Engineer: A methionine at the very start of the chain marks this site on a phage tail protein, alongside loops and strands. The target reads: MSLPRIMLGGVELVLHSGAPVETLEPLGAGSNVLRMSDGAGVKQTHWTKMQGTISGQGWMPPGLVGLDYSLPLELRSTKVEAIGGVGLVYTLTSTPRPDFAPWGLALVGRDWVPTTCSVTAGVATLAAVAGATQYRVCWLPVFSVFCERPSENQDSSGNTHSWQTTWQEA

The starting design, a 76-residue minibinder, reads: SRELIERLKEFRSAGGMMRELLAYYEENPEEVPAIYSEDFLQELWDHYEGQPGGIESFLLFFNMVQDDLAAWLASQ

Predicted complex (target, then binder):
Amino acid sequence: MSLPRIMLGGVELVLHSGAPVETLEPLGAGSNVLRMSDGAGVKQTHWTKMQGTISGQGWMPPGLVGLDYSLPLELRSTKVEAIGGVGLVYTLTSTPRPDFAPWGLALVGRDWVPTTCSVTAGVATLAAVAGATQYRVCWLPVFSVFCERPSENQDSSGNTHSWQTTWQEA
Amino acid sequence: SRELIERLKEFRSAGGMMRELLAYYEENPEEVPAIYSEDFLQELWDHYEGQPGGIESFLLFFNMVQDDLAAWLASQ
Repeated sequence: MSLPRIMLGGVELVLHSGAPVETLEPLGAGSNVLRMSDGAGVKQTHWTKMQGTISGQGWMPPGLVGLDYSLPLELRSTKVEAIGGVGLVYTLTSTPRPDFAPWGLALVGRDWVPTTCSVTAGVATLAAVAGATQYRVCWLPVFSVFCERPSENQDSSGNTHSWQTTWQEA
Repeated sequence: SRELIERLKEFRSAGGMMRELLAYYEENPEEVPAIYSEDFLQELWDHYEGQPGGIESFLLFFNMVQDDLAAWLASQ
């Protein structure tokens, strides 16, 4: 299995000065909390979407110049997403990237040990492990995103370049 | 650098690897961080891929490094 890399619009982000930096966070405004007459809260979730950044040192990868930023692009991320609990079955909160399989962990005592993970139609099933008190499913997500062509910076010395883009799930 | 790679390979957990990384750069504050190099990352990947749970530990470590780097870039 090869080292997973960030891919935007099919362009692998290979950095000569180092790996690119990602951030991944929820995109707000997809839900609210309503209060019932007895004071209890009811959370309405209309949608759950993600947003983030990709940045790197050095010159912007040339393949990024040729992308069509007016259309949604496929983003394959290297930020690990996880969900867990005491059960063996989990509905994933995003789609795993097609080129790196999700994986499972079981907490036995104080140690997280690998367990078999299978995913069908966005539902992960873990193999039970003797003595496990909780489980975790992990994956690398893929998104359809809107973003702009990366902005570029050159520091005052003229010898250091960087680039960055922000994206929102379409 | 080769020395950092060999020190990190002694650890099997993301936390252990991260602590050793920080110790290394405290000892060597002038060295350019090699963890951003594709060759560096590929060598660590190859090492951990052969161990049970190793690639999971590596990916969590790499995510921790990205979080620290993002904070540093934000402070510039």

Analyst: Every structure and effect here comes from computer prediction, not measurement. Edited residues are always the binder's, and the partners they touch are the target's.

Engineer: The starting design is our reference. Its Trp45 hydrogen-bonds to the target's Met1 backbone and lies against Met1 through Pro4 and Phe100. Asn63 bonds to the Thr78 and Val80 backbones, while Ser37 grazes Gly18 and Ala19. True or false: Ser37 to Gln, Trp45 to Leu and Asn63 to Gln together weaken binding.

Analyst: True, predicted binding is far weaker, with no reliable pose. Leucine lacks tryptophan's broad ring and hydrogen-bond donor, a plausible cost, though the edits can't be separated.

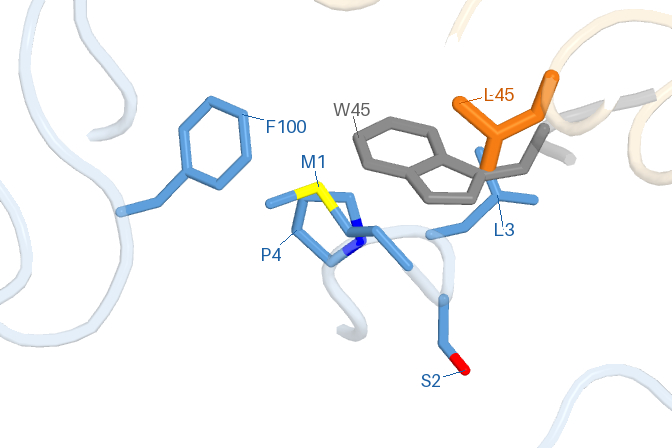
Trp45 to Leu beside the target's Met1 to Pro4 and Phe100, with the old side chain gray, the new one orange and target residues blue. Dashes in these pictures mark polar contacts in a single prediction; some don't hold up in repeat predictions, and the text doesn't count them.

Engineer: Suppose Trp45 goes to Phe, with Gln42 to Leu and Glu56 to Trp. Gln42 hydrogen-bonds to Arg5, and Glu56 rests on Trp103. What happens?

Analyst: Predicted binding drops sharply, and the placement is uncertain. Neither Phe45 nor Leu42 can make the old side-chain hydrogen bond, which may contribute.

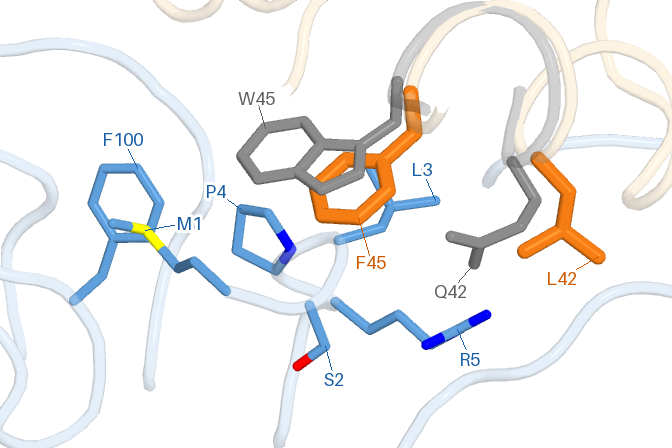
Trp45 to Phe and Gln42 to Leu, laid onto the reference pose near Met1 to Arg5 and Phe100.

Engineer: Asp67 forms a salt bridge with the target's Lys79. With Asp67 to His, is binding tightened or loosened?

Analyst: Loosened, by the look of the prediction. No dependable pose emerges, but mostly neutral histidine probably cannot replace the negative charge facing that lysine.

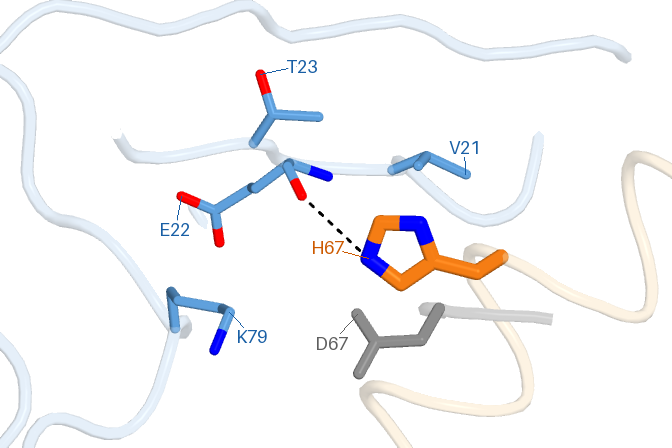
Asp67 to His near Val21, Glu22, Thr23 and Lys79.

Engineer: Consider Trp45 to Leu, Glu49 to Leu and Leu59 to Trp. Glu49, like Trp45, bonds to the Met1 backbone, and Leu59 sits against Phe100 and Trp103. Does that raise, lower or preserve binding?

Analyst: It lowers predicted binding greatly, leaving the pose unresolved. The leucines cannot keep those bonds to Met1, and Trp59 might crowd its aromatic neighbours.

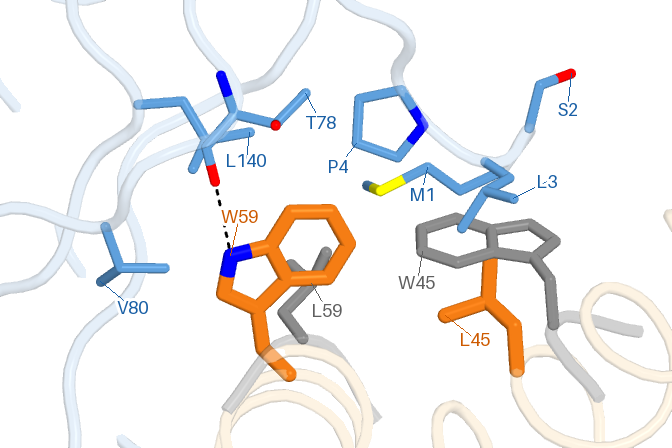
Trp45 to Leu and Leu59 to Trp, with Met1 to Pro4, Thr78, Val80 and Leu140.

Engineer: The binder's loop residue Tyr36 touches Gly18 and pairs backbone to backbone with Ala19. True or false: Tyr36 to Asn binds less tightly.

Analyst: True, much less tightly in the model, which finds no convincing arrangement. Asparagine has the same backbone, so I suspect the ring provides packing or holds the loop in shape.

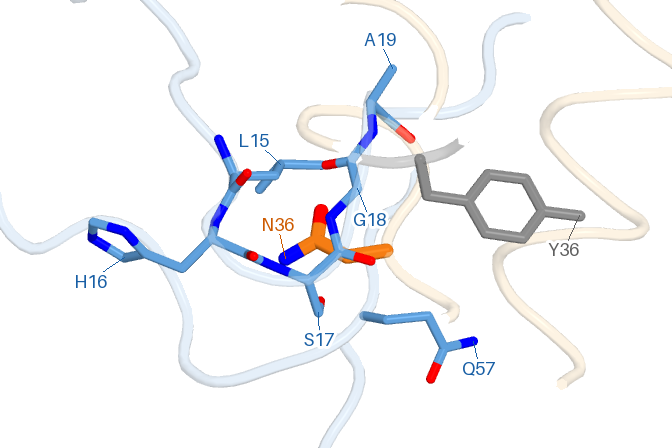
Tyr36 to Asn, superimposed on the reference pose near Leu15 to Ala19 and Gln57.

Engineer: Say we introduce Glu49 to Lys, Glu56 to Tyr and Phe62 to Arg. The old residues touch Met1, Trp103 and Ala19, respectively. What happens to binding?

Analyst: It is predicted to fall steeply, without a trustworthy pose. Each edit makes the binder more positive, and Arg62 puts charge at a nonpolar contact, but the culprit is unclear.

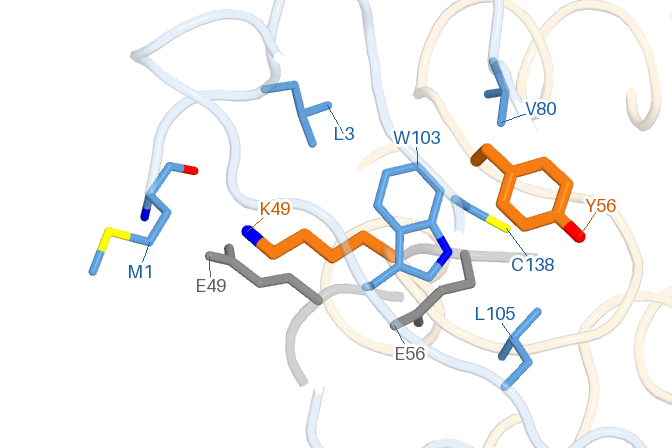
Glu56 to Tyr and Glu49 to Lys, with Met1, Leu3, Val80 and Trp103.

Engineer: Asn63 nestles against Lys79 and Val80 while bonding to the target's backbone. Does Asn63 to His tighten or loosen binding?

Analyst: The prediction is looser, with no settled pose. A rigid ring may be too bulky so close to that loop.

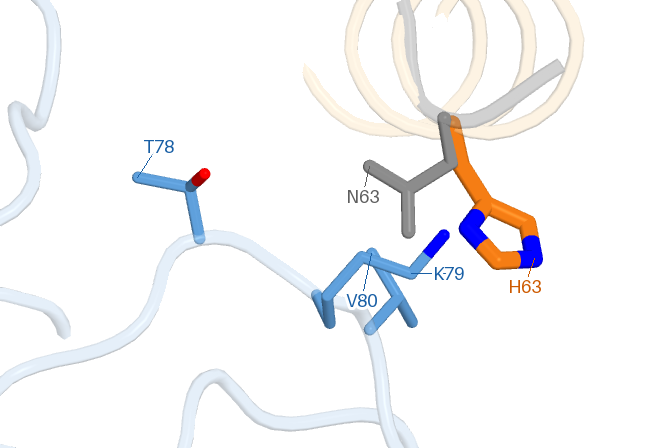
Asn63 to His, overlaid on the reference pose beside Thr78, Lys79 and Val80.

Engineer: Take Glu56 to Leu, Leu59 to Phe and Ala70 to Ser. The first two contact Trp103, Leu59 also meets Phe100, and Ala70 brushes Val21 and Thr23. Is binding raised, lowered or preserved?

Analyst: Lowered, as modelled, and the pose is doubtful. Hydrophobic side chains might seem suited to that aromatic patch, but shape may matter more. No edit is isolated.

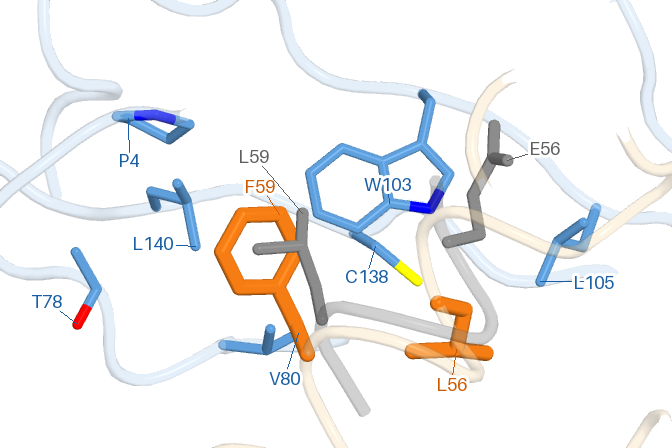
Leu59 to Phe and Glu56 to Leu, with Pro4, Val80, Trp103 and Leu140.

Engineer: True or false: Asn63 to Ser, replacing the amide that bonds to the Thr78 and Val80 backbones, weakens binding.

Analyst: False, predicted binding is far tighter, and this variant becomes the reference. Ser63 keeps a bond to the Val80 backbone, and its own backbone bonds to Lys79. The binder's Gln66 leaves Val21 to bond with Thr78 and lean on Lys79, Leu59 reaches Pro4, and Leu41 eases off Ala19. The smaller side chain probably lets the helix settle more snugly.

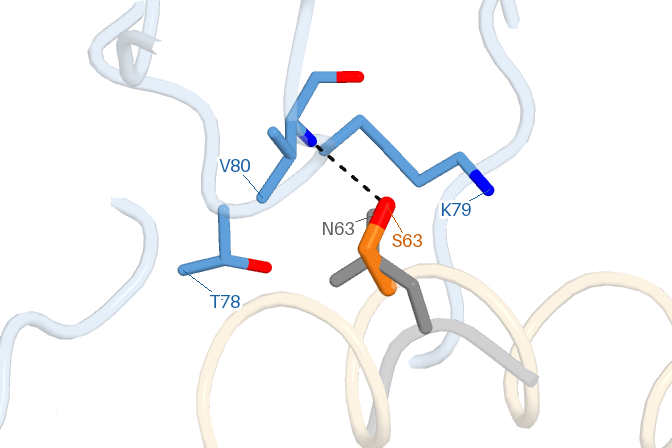
Asn63 to Ser beside Thr78, Lys79 and Val80.

Engineer: Now suppose Leu59 to His, Ser63 to Thr and Gln66 to Asp. Besides those contacts, Gln66 bonds to the Glu22 backbone. How does binding respond?

Analyst: Computed binding plunges, and no pose is reliable. Histidine brings polarity to a greasy patch, threonine adds a branch, and aspartate shortens the reach. Any could be responsible.

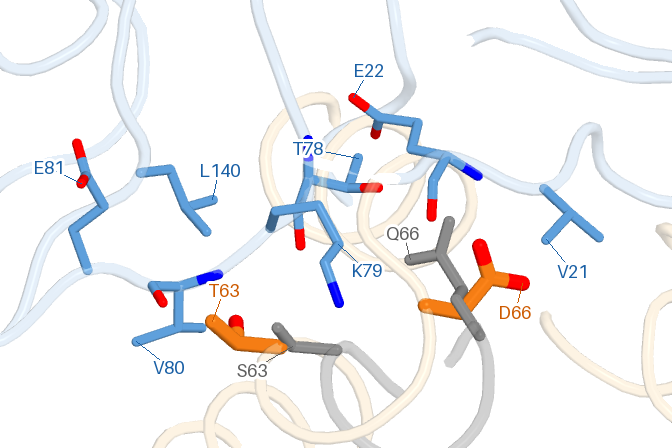
Gln66 to Asp and Ser63 to Thr, laid onto the reference pose near Glu22, Thr78, Lys79 and Val80.

Engineer: Leu41 only skims Leu3 and Ala19, Glu49 bonds to Met1, and Gln66 links Glu22 and Thr78. With Leu41 to Phe, Glu49 to Asp and Gln66 to Arg, is binding tighter or looser?

Analyst: Much looser in the prediction, with the placement unclear. Arginine beside the target's Lys79 could be repelled, although the other edits may share the blame.

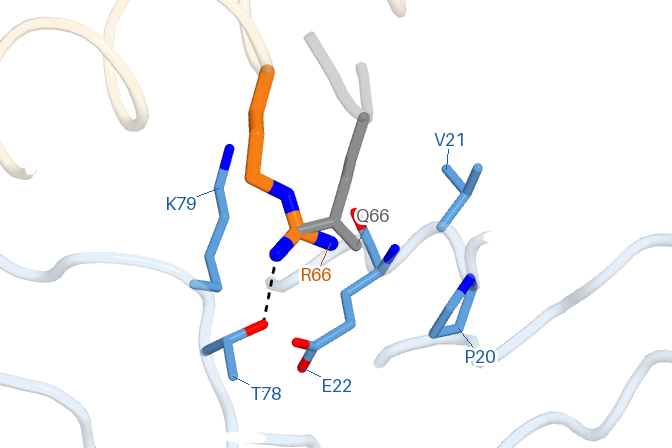
Gln66 to Arg near Pro20, Val21, Glu22, Thr78 and Lys79.

Engineer: Consider Tyr36 to Phe, Gln42 to Met and Leu59 to Arg. Tyr36 pairs with Ala19, Gln42 bonds to Arg5, and Leu59 meets Pro4, Phe100 and Trp103. Is binding raised, lowered or preserved?

Analyst: Greatly lowered, the model suggests, with no firm pose. Burying arginine among those rings would probably be costly, and methionine is a poor hydrogen-bond partner for Arg5.

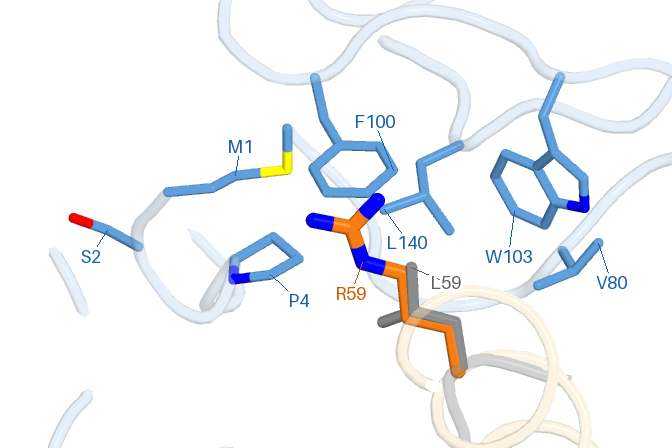
Leu59 to Arg, overlaid on the reference pose near Pro4, Val80, Phe100 and Trp103.

Engineer: Ile35 lies against Gly18 and Gln57, Trp45 covers the target's first residues, and Gln66 bonds to Glu22 and Thr78. True or false: Ile35 to Val, Trp45 to Tyr and Gln66 to Glu weaken binding.

Analyst: True, and by a wide predicted margin, without a credible pose. The edits look conservative, but tyrosine reshapes the ring, valine shrinks, and glutamate cannot donate a hydrogen bond to a backbone carbonyl.

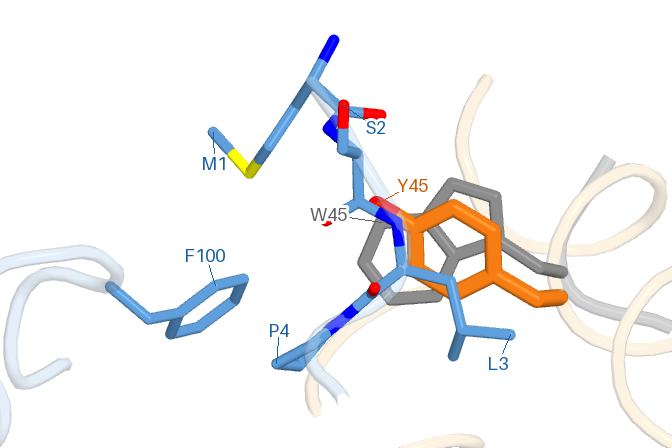
Trp45 to Tyr, superimposed on the reference pose beside Met1 to Pro4 and Phe100.

Engineer: What happens with Ile35 to Leu, Phe62 to Gln and Ser63 back to Asn? Ile35 touches Gly18 and Gln57, Phe62 just grazes Ala19 and Thr78, and Ser63 holds Lys79 and Val80.

Analyst: Predicted binding decreases sharply. Leu35 and Gln62 make no lasting contact. Asn63 recovers its old bonds, but Gln66 loses Glu22, Thr78 and Lys79. That fits serine making room for Gln66 to engage, though the other edits may contribute.

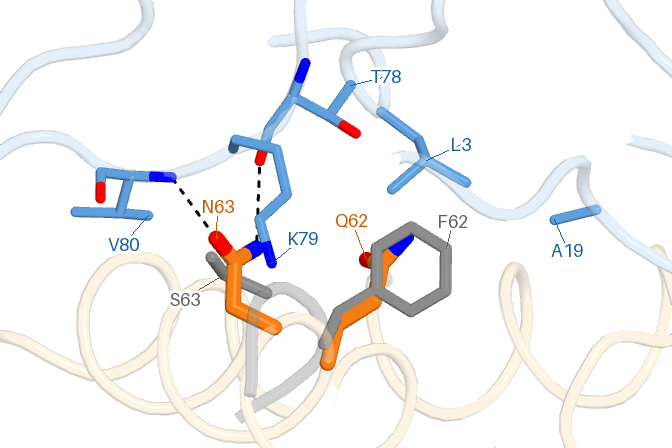
Ser63 to Asn and Phe62 to Gln, with Leu3, Ala19, Thr78, Lys79 and Val80.

Engineer: Glu10 has no regular target contact, Ile55 touches Met1, and Leu60 touches Val80. With Glu10 to Gly, Ile55 to Gln and Leu60 to Val, is binding tightened or loosened?

Analyst: Tightened, going by the prediction, so all three edits carry into the new reference. Val60 still meets Val80, while Gly10 and Gln55 have no stable partner. The binder's Glu56 gains Phe100, and Glu49 loses its bond to Met1. These contacts don't clearly explain the gain or single out an edit.

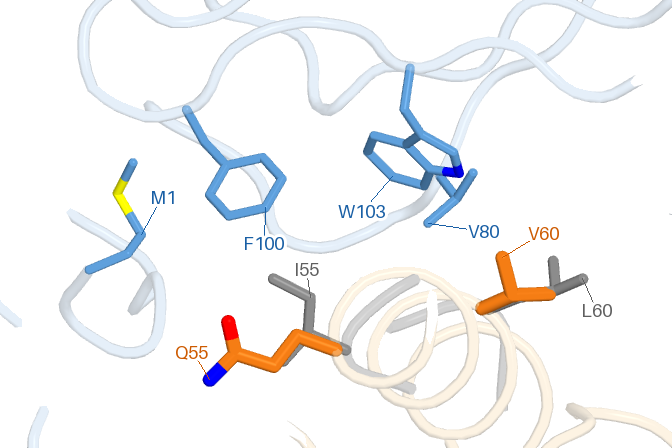
Leu60 to Val and Ile55 to Gln, with Met1, Val80, Phe100 and Trp103.

Engineer: Consider Tyr25 to Arg, in the binder's second helix. Tyr25 has no consistent contact with the target. Does this raise, lower or preserve binding?

Analyst: It lowers predicted binding severely and leaves the pose uncertain. Interface contacts can't account for that. Perhaps the tyrosine supports the binder's own fold.

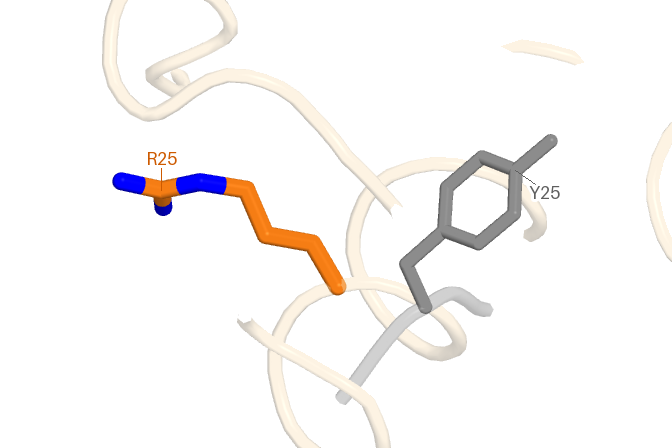
Tyr25 to Arg, laid onto the reference pose, with no target residue close enough to draw.

Engineer: Glu49 now lacks a steady partner too. True or false: Glu49 to Lys binds less tightly.

Analyst: False, predicted binding is roughly equal, and the reference stays. Lys49 only brushes Met1, so charge here seems to matter little.

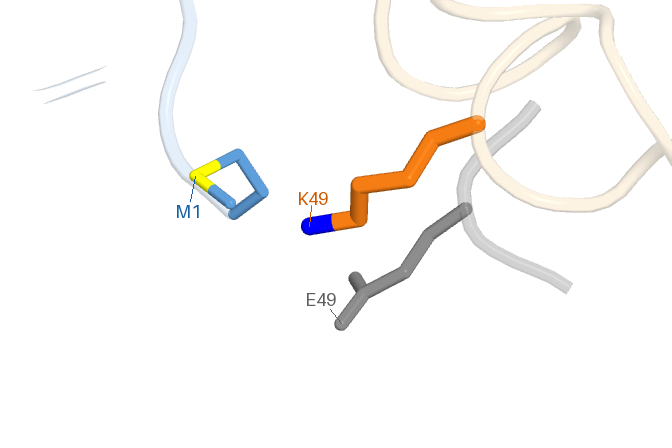
Glu49 to Lys near Met1.

Engineer: Suppose we combine Tyr25 to Arg, Glu49 to Lys and Phe62 to Arg. Of the old residues, only Phe62 reaches the target, lightly, at Ala19 and Thr78. What happens?

Analyst: Expected binding falls a long way, with no dependable pose. Arg25 alone does similar damage, so this says little about Arg62.

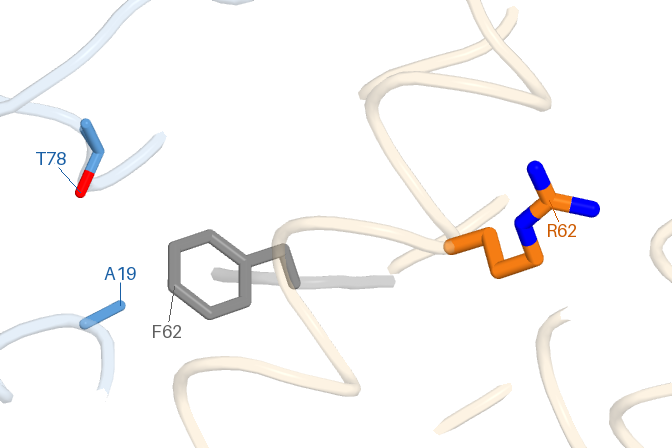
Phe62 to Arg, overlaid on the reference pose near Ala19 and Thr78.

Engineer: Which design is best overall?

Analyst: The one carrying Asn63 to Ser, Glu10 to Gly, Ile55 to Gln and Leu60 to Val. It has a confidently modelled interface and far stronger predicted binding than the start: SRELIERLKGFRSAGGMMRELLAYYEENPEEVPAIYSEDFLQELWDHYEGQPGGQESFLVFFSMVQDDLAAWLASQ

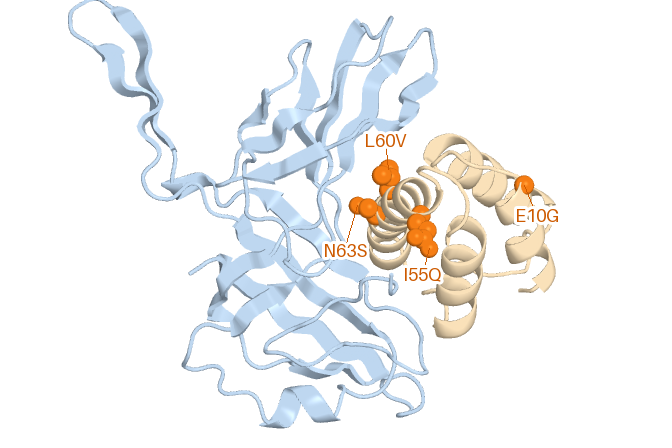
The final complex, with the target pale blue, the binder pale orange and side chains that differ from the start as orange spheres.

Engineer: So what does this target want from a binder?

Analyst: The predictions favor a small polar serine at binder position 63 against the target's Lys79 and Val80, with Gln66 bonding to Glu22 and Thr78 and an acidic Asp67 facing Lys79. Nonpolar Val60 and Leu69 cover Val80 and Val21.

They also favor keeping Trp45 across the target's amino terminus and Leu59 against Pro4, Phe100 and Trp103, though both are only changed alongside other edits. Glu38 and Gln42 supply acidic and polar partners for Arg5, while Ile35 and Tyr36 line the target's loop at Gly18 and Ala19.

Position 49 tolerates either charge in the final design. The predictions argue against bulk at 63, losing the acid at 67, asparagine in place of Tyr36, and arginine in place of Tyr25, even though that residue lies away from the interface.